Designing a nanobody against a Burkholderiaceae DUF1064 domain-containing protein

Target, a DUF1064 domain-containing protein from Burkholderiaceae: ERDRWIELSRQLAAGEISDLERQVVFVLAESVVIDGRKKPALRYIADFVYERDGNTVIEDVKGMVTREYRIKRHLMAVRGLQIVEIK

Starting nanobody (numbered sequentially along the chain): QVQLQESGGGLVQAGGSLRLSCAASGTIFRINIMGWYRQAPGKQREWVAGIFKKGQSNYADFVKGRFTISRDNAKNTVFLQMNSLKPEDTAVYYCNRQSVPNPSEPLPWGKGTQVTVSS

In silico complex, binder last:
Amino acid sequence: ERDRWIELSRQLAAGEISDLERQVVFVLAESVVIDGRKKPALRYIADFVYERDGNTVIEDVKGMVTREYRIKRHLMAVRGLQIVEIK
Amino acid sequence: QVQLQESGGGLVQAGGSLRLSCAASGTIFRINIMGWYRQAPGKQREWVAGIFKKGQSNYADFVKGRFTISRDNAKNTVFLQMNSLKPEDTAVYYCNRQSVPNPSEPLPWGKGTQVTVSS
């Protein structure tokens, strides 16, 4: 993540991308009561979001694809939100 | 302060059409992904449609083919054209950004705009 941040920061300074944000939260499901207890909203946290040539890029720097990530990736895809996975 | 203002709702007969507007202020419109949501009485708020800054759009299955989301970036405005309305579309409609910076506070919802579809 740090190496990718450094590279994206360089691209931002060079004007190659714009609107760079890190640790961006997407709410996949609102909070809900289960068995009398309020459960927090289901969230996906993208490592980076930025604009390149007018297109929104959502990046995740991955060392390992967990089961939880695969579920969240699926829910993002249902909304047309594609994640660029960085090795 | 970040503010969202929804308008354009009303009472319409089944099969009719409405066009909703969402004026965004502050830094909200710099975000790249805007969405429309709705909440019927006694139900949870649900995502209806989303739109990217460049105009790419996506829809929930229950509205696909009937609703069209669009945006005017110069006016900081997002629209929802709703056609072939059904009584089950009755809800308060809200706009919001689909993402927020972590660990920031969740983006506040506006008052919404009521859509009532009579049979």

All structures and effects on binding described here were predicted computationally, and none was tested by experiment.

1. The first variant combined K53Y, K54R, Q98H and S99W, and it underperformed the starting design in silico by a wide margin. In the starting nanobody's CDR2, Lys53 formed a salt bridge with target Asp19 and Lys54 lay against target Gly54. In CDR3, Gln98 skimmed a mostly hydrophobic patch and Ser99 rested on target Phe26. The variant could not be placed reliably on the target, so the lost charge at 53 and the added bulk at 99 were only possible causes.

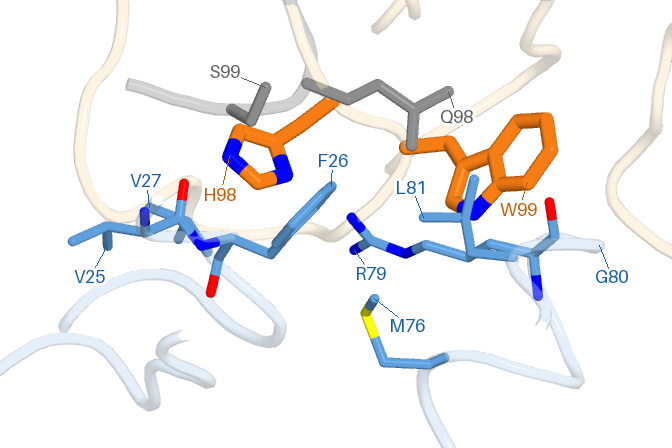
Q98H and S99W overlaid on the earlier pose near target Val25, Phe26, Arg79 and Leu81, with old side chains in gray, new ones in orange and target residues in blue. Each close-up shows one of several predicted models, with close polar atoms joined by dashes; the text follows the consensus of the predictions, so the two can differ.

2. With K53Y, Q56H, N58Q and P101W, the nanobody again underperformed badly. Its Asn58 had leaned on target Arg79, while Gln56 and Pro101 had only grazed target Asn55 and Gln23, respectively. No dependable binding arrangement emerged. Tyrosine cannot replace lysine in a salt bridge, but K53Y could not be separated from the other mutations.

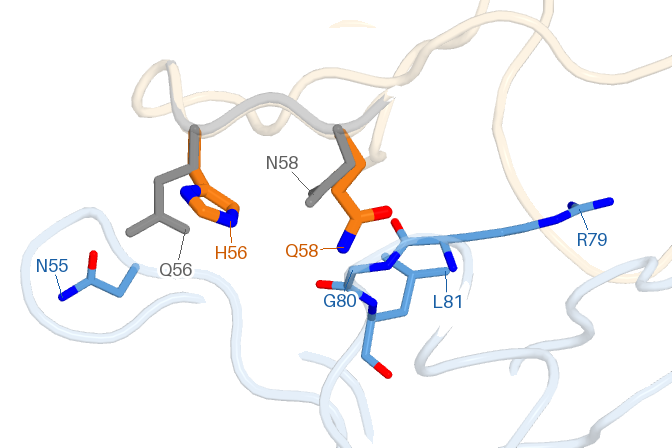
N58Q and Q56H overlaid on the earlier pose, with target Asn55, Arg79, Gly80 and Leu81.

3. Next came I33W, N58Y, Q98I and N102S, which together fell far below the incumbent, still the starting design. Ile33 in CDR1 had nestled among target Phe26, Thr56 and Leu81, and tryptophan may have been too large for that spot. The modeled complex was too uncertain to confirm this or to show what the other new residues did.

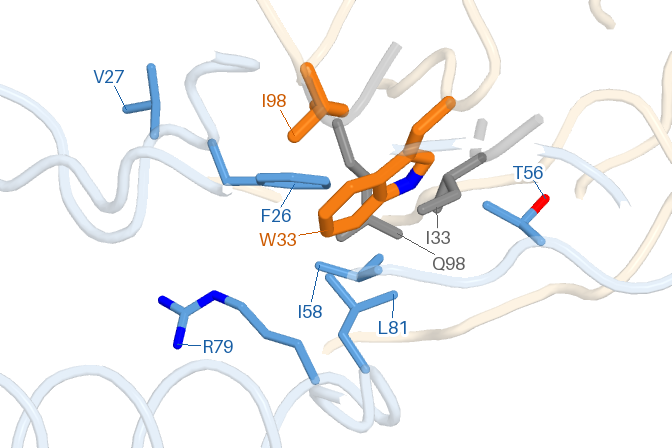
I33W and Q98I among target Phe26, Val27, Thr56, Ile58, Arg79 and Leu81.

4. A variant carrying N58G, Q98L, V100G and P106E underperformed in silico. The glycines removed side chains that had touched target Arg79 (from position 58) and Val25 (from 100), whereas the nanobody's Pro106 had had no consistent partner. Without a trustworthy model of the new interface, the cause remained open.

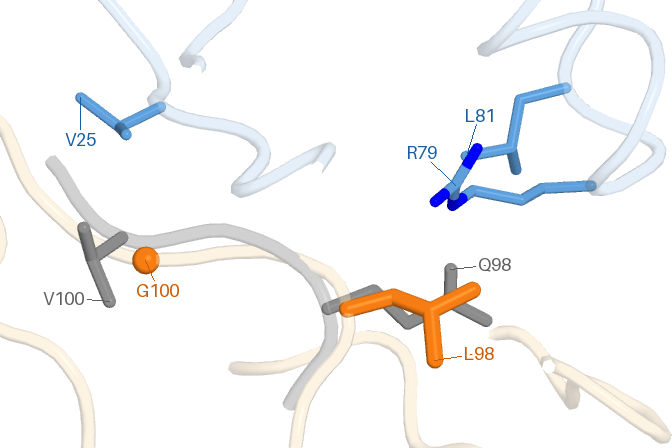
Q98L and V100G beside target Val25, Arg79 and Leu81.

5. The mutations I33A, K53R, S99N and P101I produced a large drop in predicted performance and left the binding orientation unresolved. Alanine at 33 removed most of the hydrophobic side chain that had reached target Phe26, Thr56 and Leu81, a plausible cost. Arginine preserved the positive charge at 53, so keeping that charge was not enough to sustain this combination.

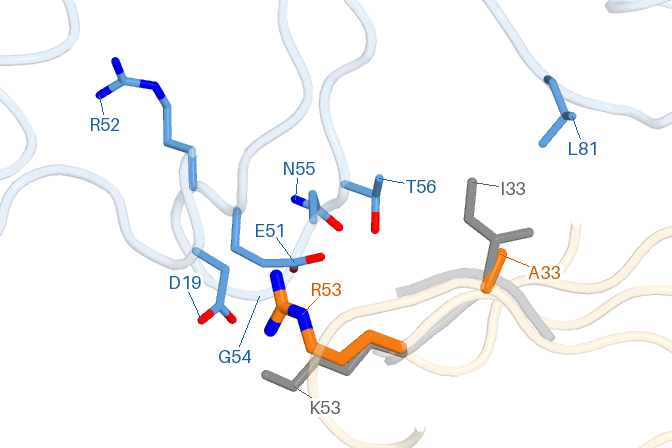
K53R and I33A overlaid on the earlier pose near target Asp19, Glu51, Thr56 and Leu81.

6. Combining I33V, K54G, P101Q and N102V gave a variant that underperformed the incumbent. The side chains at 33 and 54, which had both touched the target, were shortened or removed. The nanobody's Asn102 had hydrogen-bonded backbone to backbone with target Gln23, which valine could do in principle, but the prediction was too uncertain to show whether it did.

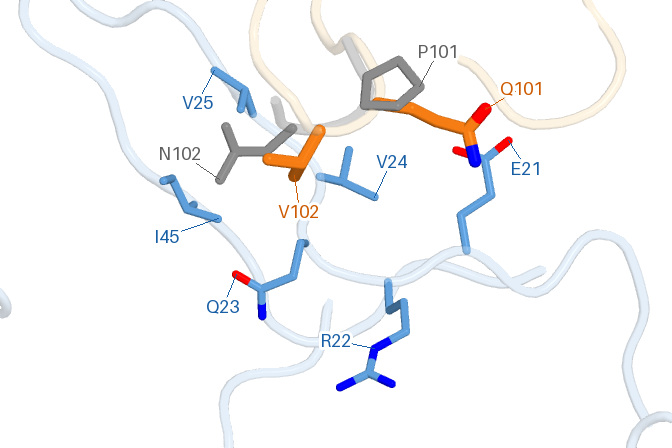
N102V and P101Q beside the target stretch from Glu21 to Val25, with target Ile45.

7. The set I31V, K54N, V100G and N102S outperformed the starting design in silico and became the incumbent. Where Lys54 had merely lain against target Gly54, Asn54 also hydrogen-bonded to that residue's backbone and to target Asn55, as a short amide is well suited to do at a turn. In CDR3, Gly100 gave up side-chain contact with target Val25 but kept the backbone hydrogen bond. Ser102 only brushed target Val25, without the earlier bond to Gln23, and nanobody position 31 still had no regular partner. Asn54 offered the most visible explanation, although it was not tested alone. V100G and N102S had each appeared in a losing variant, a reminder that a group's result says little about any one member.

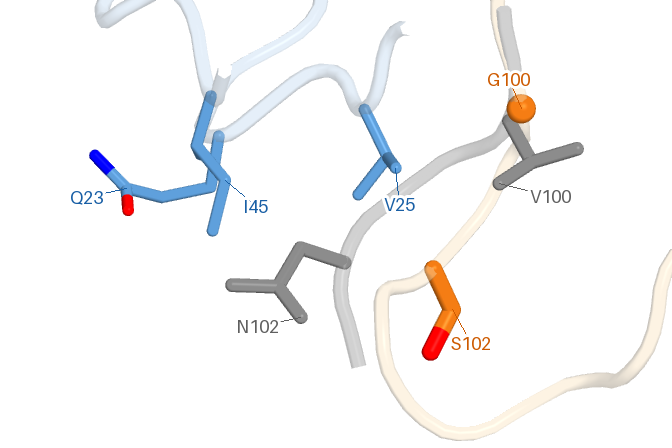
N102S and V100G with target Gln23, Val25 and Ile45.

8. Adding R30Y and F52L yielded a variant that outperformed the incumbent, and both were carried forward. The nanobody's Arg30 had made no lasting contact, whereas Tyr30 lay against target Glu21. Leu52 kept Phe52's contact with target Thr56, but neither it nor Ile33 now rested on target Leu81. Elsewhere, nanobody Asn32 gained a hydrogen bond to target Asp19, and Glu105 a salt bridge with target Arg43. This suggested that the nanobody had settled a little differently, though either mutation could have been responsible.

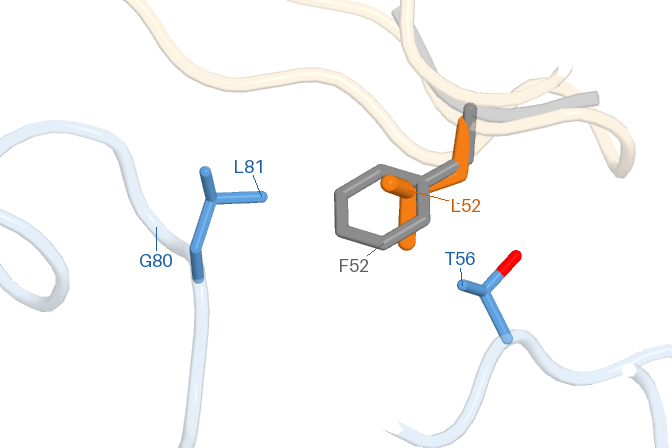
F52L next to target Thr56, Gly80 and Leu81.

9. G100V, a single reversion, underperformed in silico. Valine made the same backbone hydrogen bond with target Val25 as glycine and added nothing further, while nanobody Tyr30 lost its contact with target Glu21 and Glu105 its salt bridge with target Arg43. Glycine's small size or backbone freedom may have let CDR3 pair with the target strand while those other contacts stayed in reach.

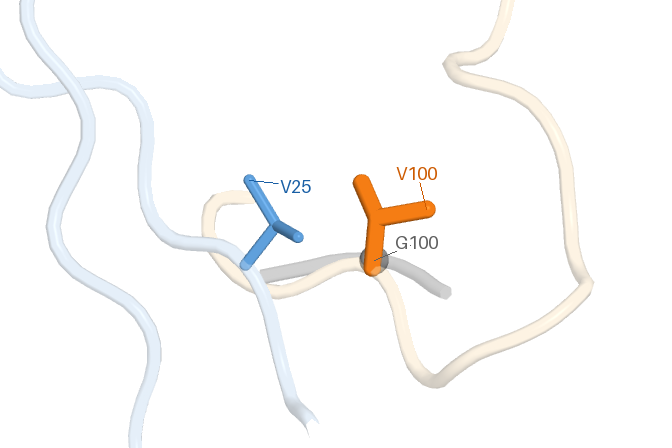
G100V opposite target Val25.

10. On its own, S99H also underperformed the incumbent. Histidine kept serine's contact with target Phe26 and extended to Val24, while nanobody Asn32 picked up target Glu51 and Ile33 reached target Ile58. However, the salt bridge from Glu105 to target Arg43 disappeared. One reading was that the ring nudged CDR3 out of position, at a cost the added contacts did not repay.

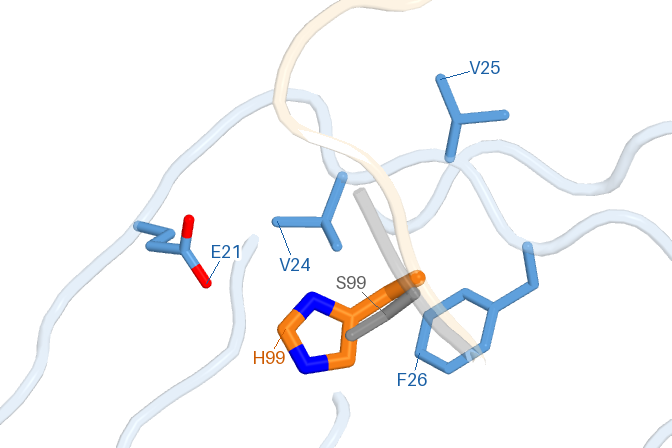
S99H with target Glu21, Val24, Val25 and Phe26.

11. Pairing Y30R with G100I lowered predicted performance. Ile100 retained the backbone bond to target Val25, but Arg30 left target Glu21 and scarcely reached Asp19. CDR2 changed partners: Lys53 moved its salt bridge from target Asp19 to Glu21, and the backbone at 53 and 54 bonded to target Thr56. Meanwhile, the hydrogen bonds from Asn32 to target Asp19 and from Asn54 to target Asn55 were lost. The result fitted a preference for glycine at 100, though arginine may have contributed.

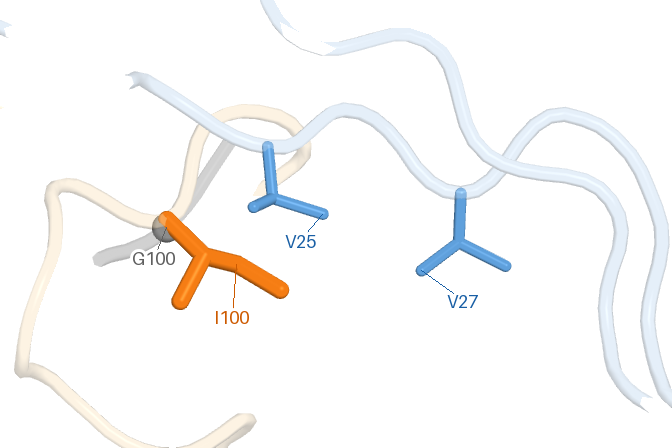
G100I beside target Val25 and Val27.

12. The variant with Y30N and Q98M performed about level with the incumbent in silico and was not adopted. Asn30 replaced tyrosine's contact with a hydrogen bond to target Glu21 and also touched Asp19. Met98 settled against target Arg79, which glutamine had only skimmed, and framework Gln44 gained a hydrogen bond to the backbone of target Ser31. Either both mutations were close to neutral or their effects canceled.

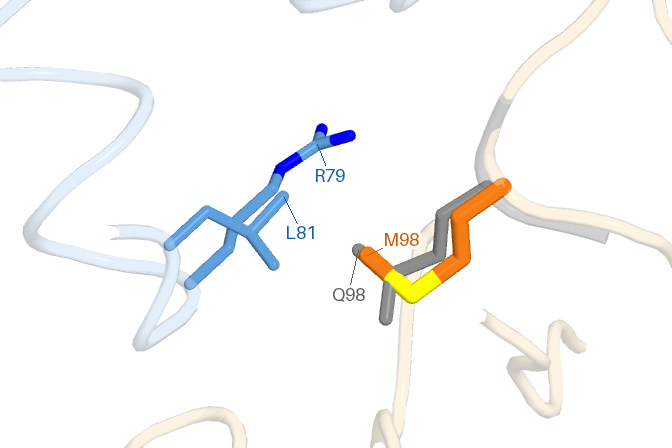
Q98M near target Arg79 and Leu81.

13. N54L together with S99Y underperformed heavily. Leucine still touched target Gly54, but its side chain could not make asparagine's hydrogen bonds to that turn. Tyr99, like histidine before it, spread across target Val24 and Phe26. Nanobody Ile33 regained target Leu81, yet Tyr30 and Asn32 lost hold of target Glu21 and Asp19. Lost polarity at 54 and excess bulk at 99 were both credible causes.

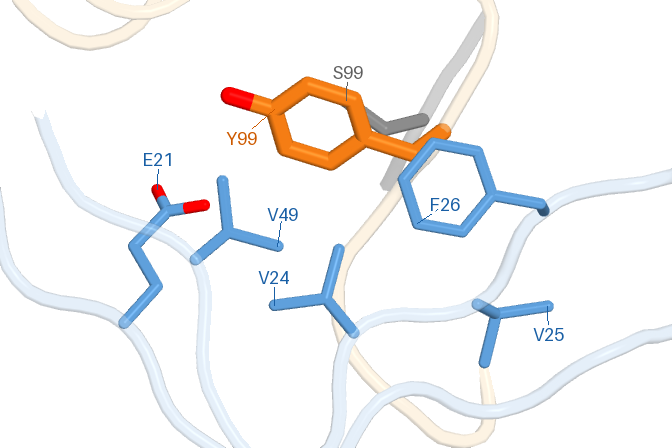
S99Y among target Glu21, Val24, Val25, Phe26 and Val49.

14. Introducing N32D, N54D, E105N and L107I left the nanobody far behind the incumbent in silico, with no convincing placement on the target. The old contacts suggested an electrostatic explanation. Asp32 put a negative charge where asparagine had bonded to target Asp19, and Asn105 removed the charge that had paired with target Arg43. Asp54 also lacked asparagine's side-chain hydrogen bond donor.

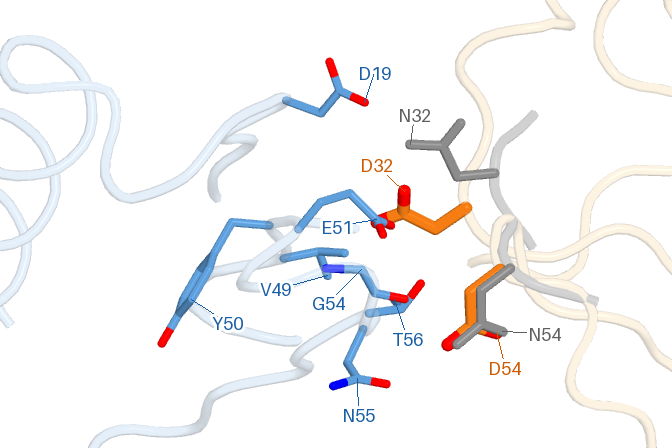
N54D and N32D overlaid on the earlier pose near target Asp19, Glu51, Gly54 and Asn55.

15. I33R and L107I, made together, underperformed the incumbent. Arg33 kept isoleucine's contacts with target Phe26 and Thr56, reached Val49 and formed a salt bridge with Glu21, as did nanobody Arg97. Against these and other gains, Tyr30 lost target Glu21, Ser102 lost a contact with target Gln23, and Glu105 lost its salt bridge with target Arg43. The new charge pairs seemed to come at the expense of established contacts, although Ile107, which had no stable partner, could also have played a part.

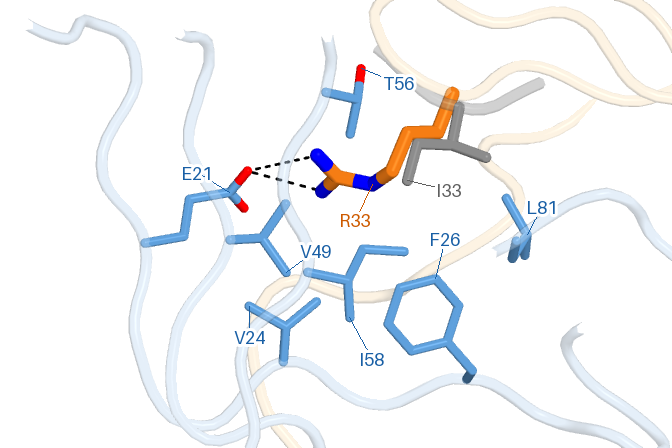
I33R surrounded by target Glu21, Phe26, Val49, Thr56 and Leu81.

16. Tested alone, L107I probably underperformed in silico, and leucine was retained. Neither side chain engaged the target consistently, and framework Gln44 gained contacts with target Ser31 and Val32. The contacts did not explain the apparent decline.

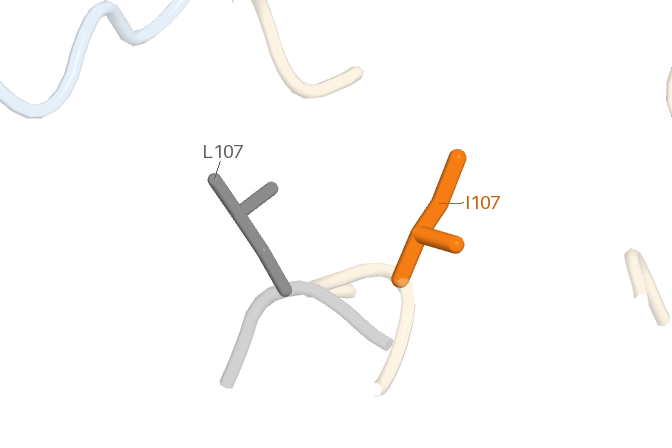
L107I with the earlier nanobody overlaid on the new pose and no target residue close enough to be drawn.

17. Y30R and N54K, which restored two starting residues, underperformed by a large margin. Arg30 found no steady partner in place of target Glu21, and Lys54 touched target Gly54 without hydrogen-bonding to it or to Asn55. Nanobody Asn32 also lost its bond to target Asp19, although Ile33 regained target Leu81. Long, positively charged side chains apparently made poor substitutes here despite the acidic target residues nearby, but the share of each mutation was unknown.

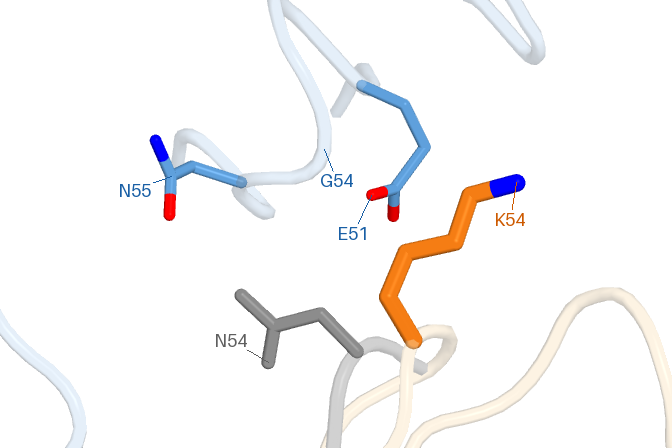
N54K beside target Glu51, Gly54 and Asn55.

18. The single mutation S99A outperformed the incumbent in silico and was kept. Alanine rested on target Phe26 just as serine had, and no other contacts changed, so the contacts alone did not account for the gain. A reasonable inference was that removing the hydroxyl gave a better match to the aromatic ring without adding bulk.

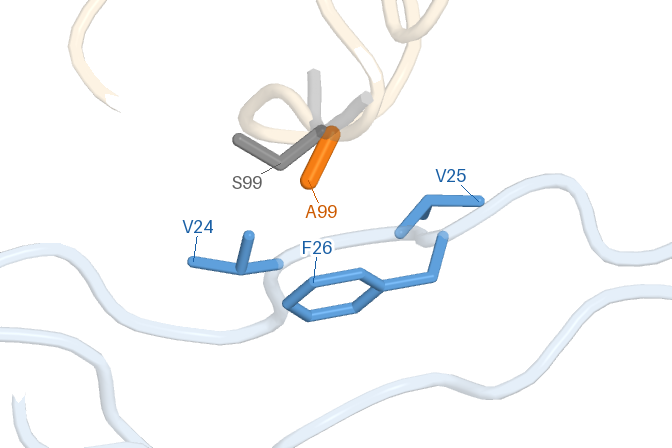
S99A with target Val24, Val25 and Phe26.

Variant 18 was the best design overall, carrying R30Y, I31V, F52L, K54N, S99A, V100G and N102S. It far outperformed the starting nanobody in silico, and its interface was predicted with confidence.

Final sequence: QVQLQESGGGLVQAGGSLRLSCAASGTIFYVNIMGWYRQAPGKQREWVAGILKNGQSNYADFVKGRFTISRDNAKNTVFLQMNSLKPEDTAVYYCNRQAGPSPSEPLPWGKGTQVTVSS

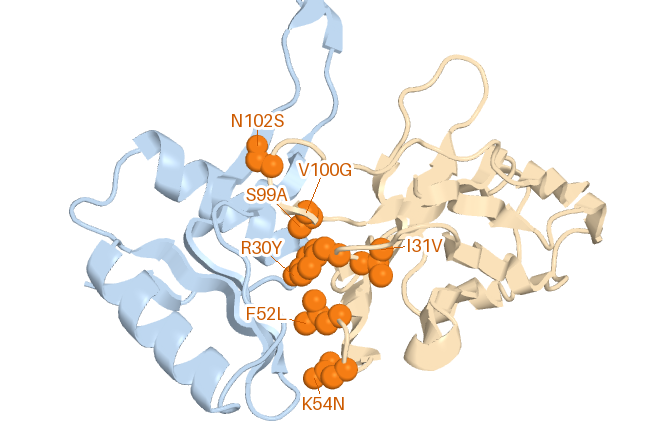
The whole final complex, with the target in pale blue, the nanobody in pale orange and the side chains that differ from the start as orange spheres.

Against this target, the predictions favored a CDR3 that paired with the target backbone and kept its nearby side chains small. In the final model, Gly100 and Ser102 made backbone hydrogen bonds with target Val25 and Gln23, and Ala99 sat on target Phe26. Alanine over serine and histidine at 99, and glycine over valine at 100, were the best supported choices because single mutations isolated them. In the neighboring loops, the favored design used medium aliphatic side chains, with Ile33 on target Phe26 and Thr56 and Leu52 on target Thr56.

Around that center, the predictions favored well-matched polar groups: an amide at 54 for the target's Gly54–Asn55 turn, Asn32 and a positive Lys53 for target Asp19, and a negative Glu105 for target Arg43. Tyrosine, or possibly asparagine, suited position 30 beside target Glu21. Nanobody Trp47 and Asn58 covered target Arg79, and Arg45 paired with target Glu30, though none of these was probed individually.

The predictions argued against bulk at 99 and branched side chains at 100. Less directly, they also disfavored replacing Ile33 or Asn54, returning arginine to 30, and placing an acid opposite target Asp19. New contacts were no guarantee of better predicted binding, particularly when they came with the loss of Asn32's hydrogen bond to target Asp19 or Glu105's salt bridge with target Arg43.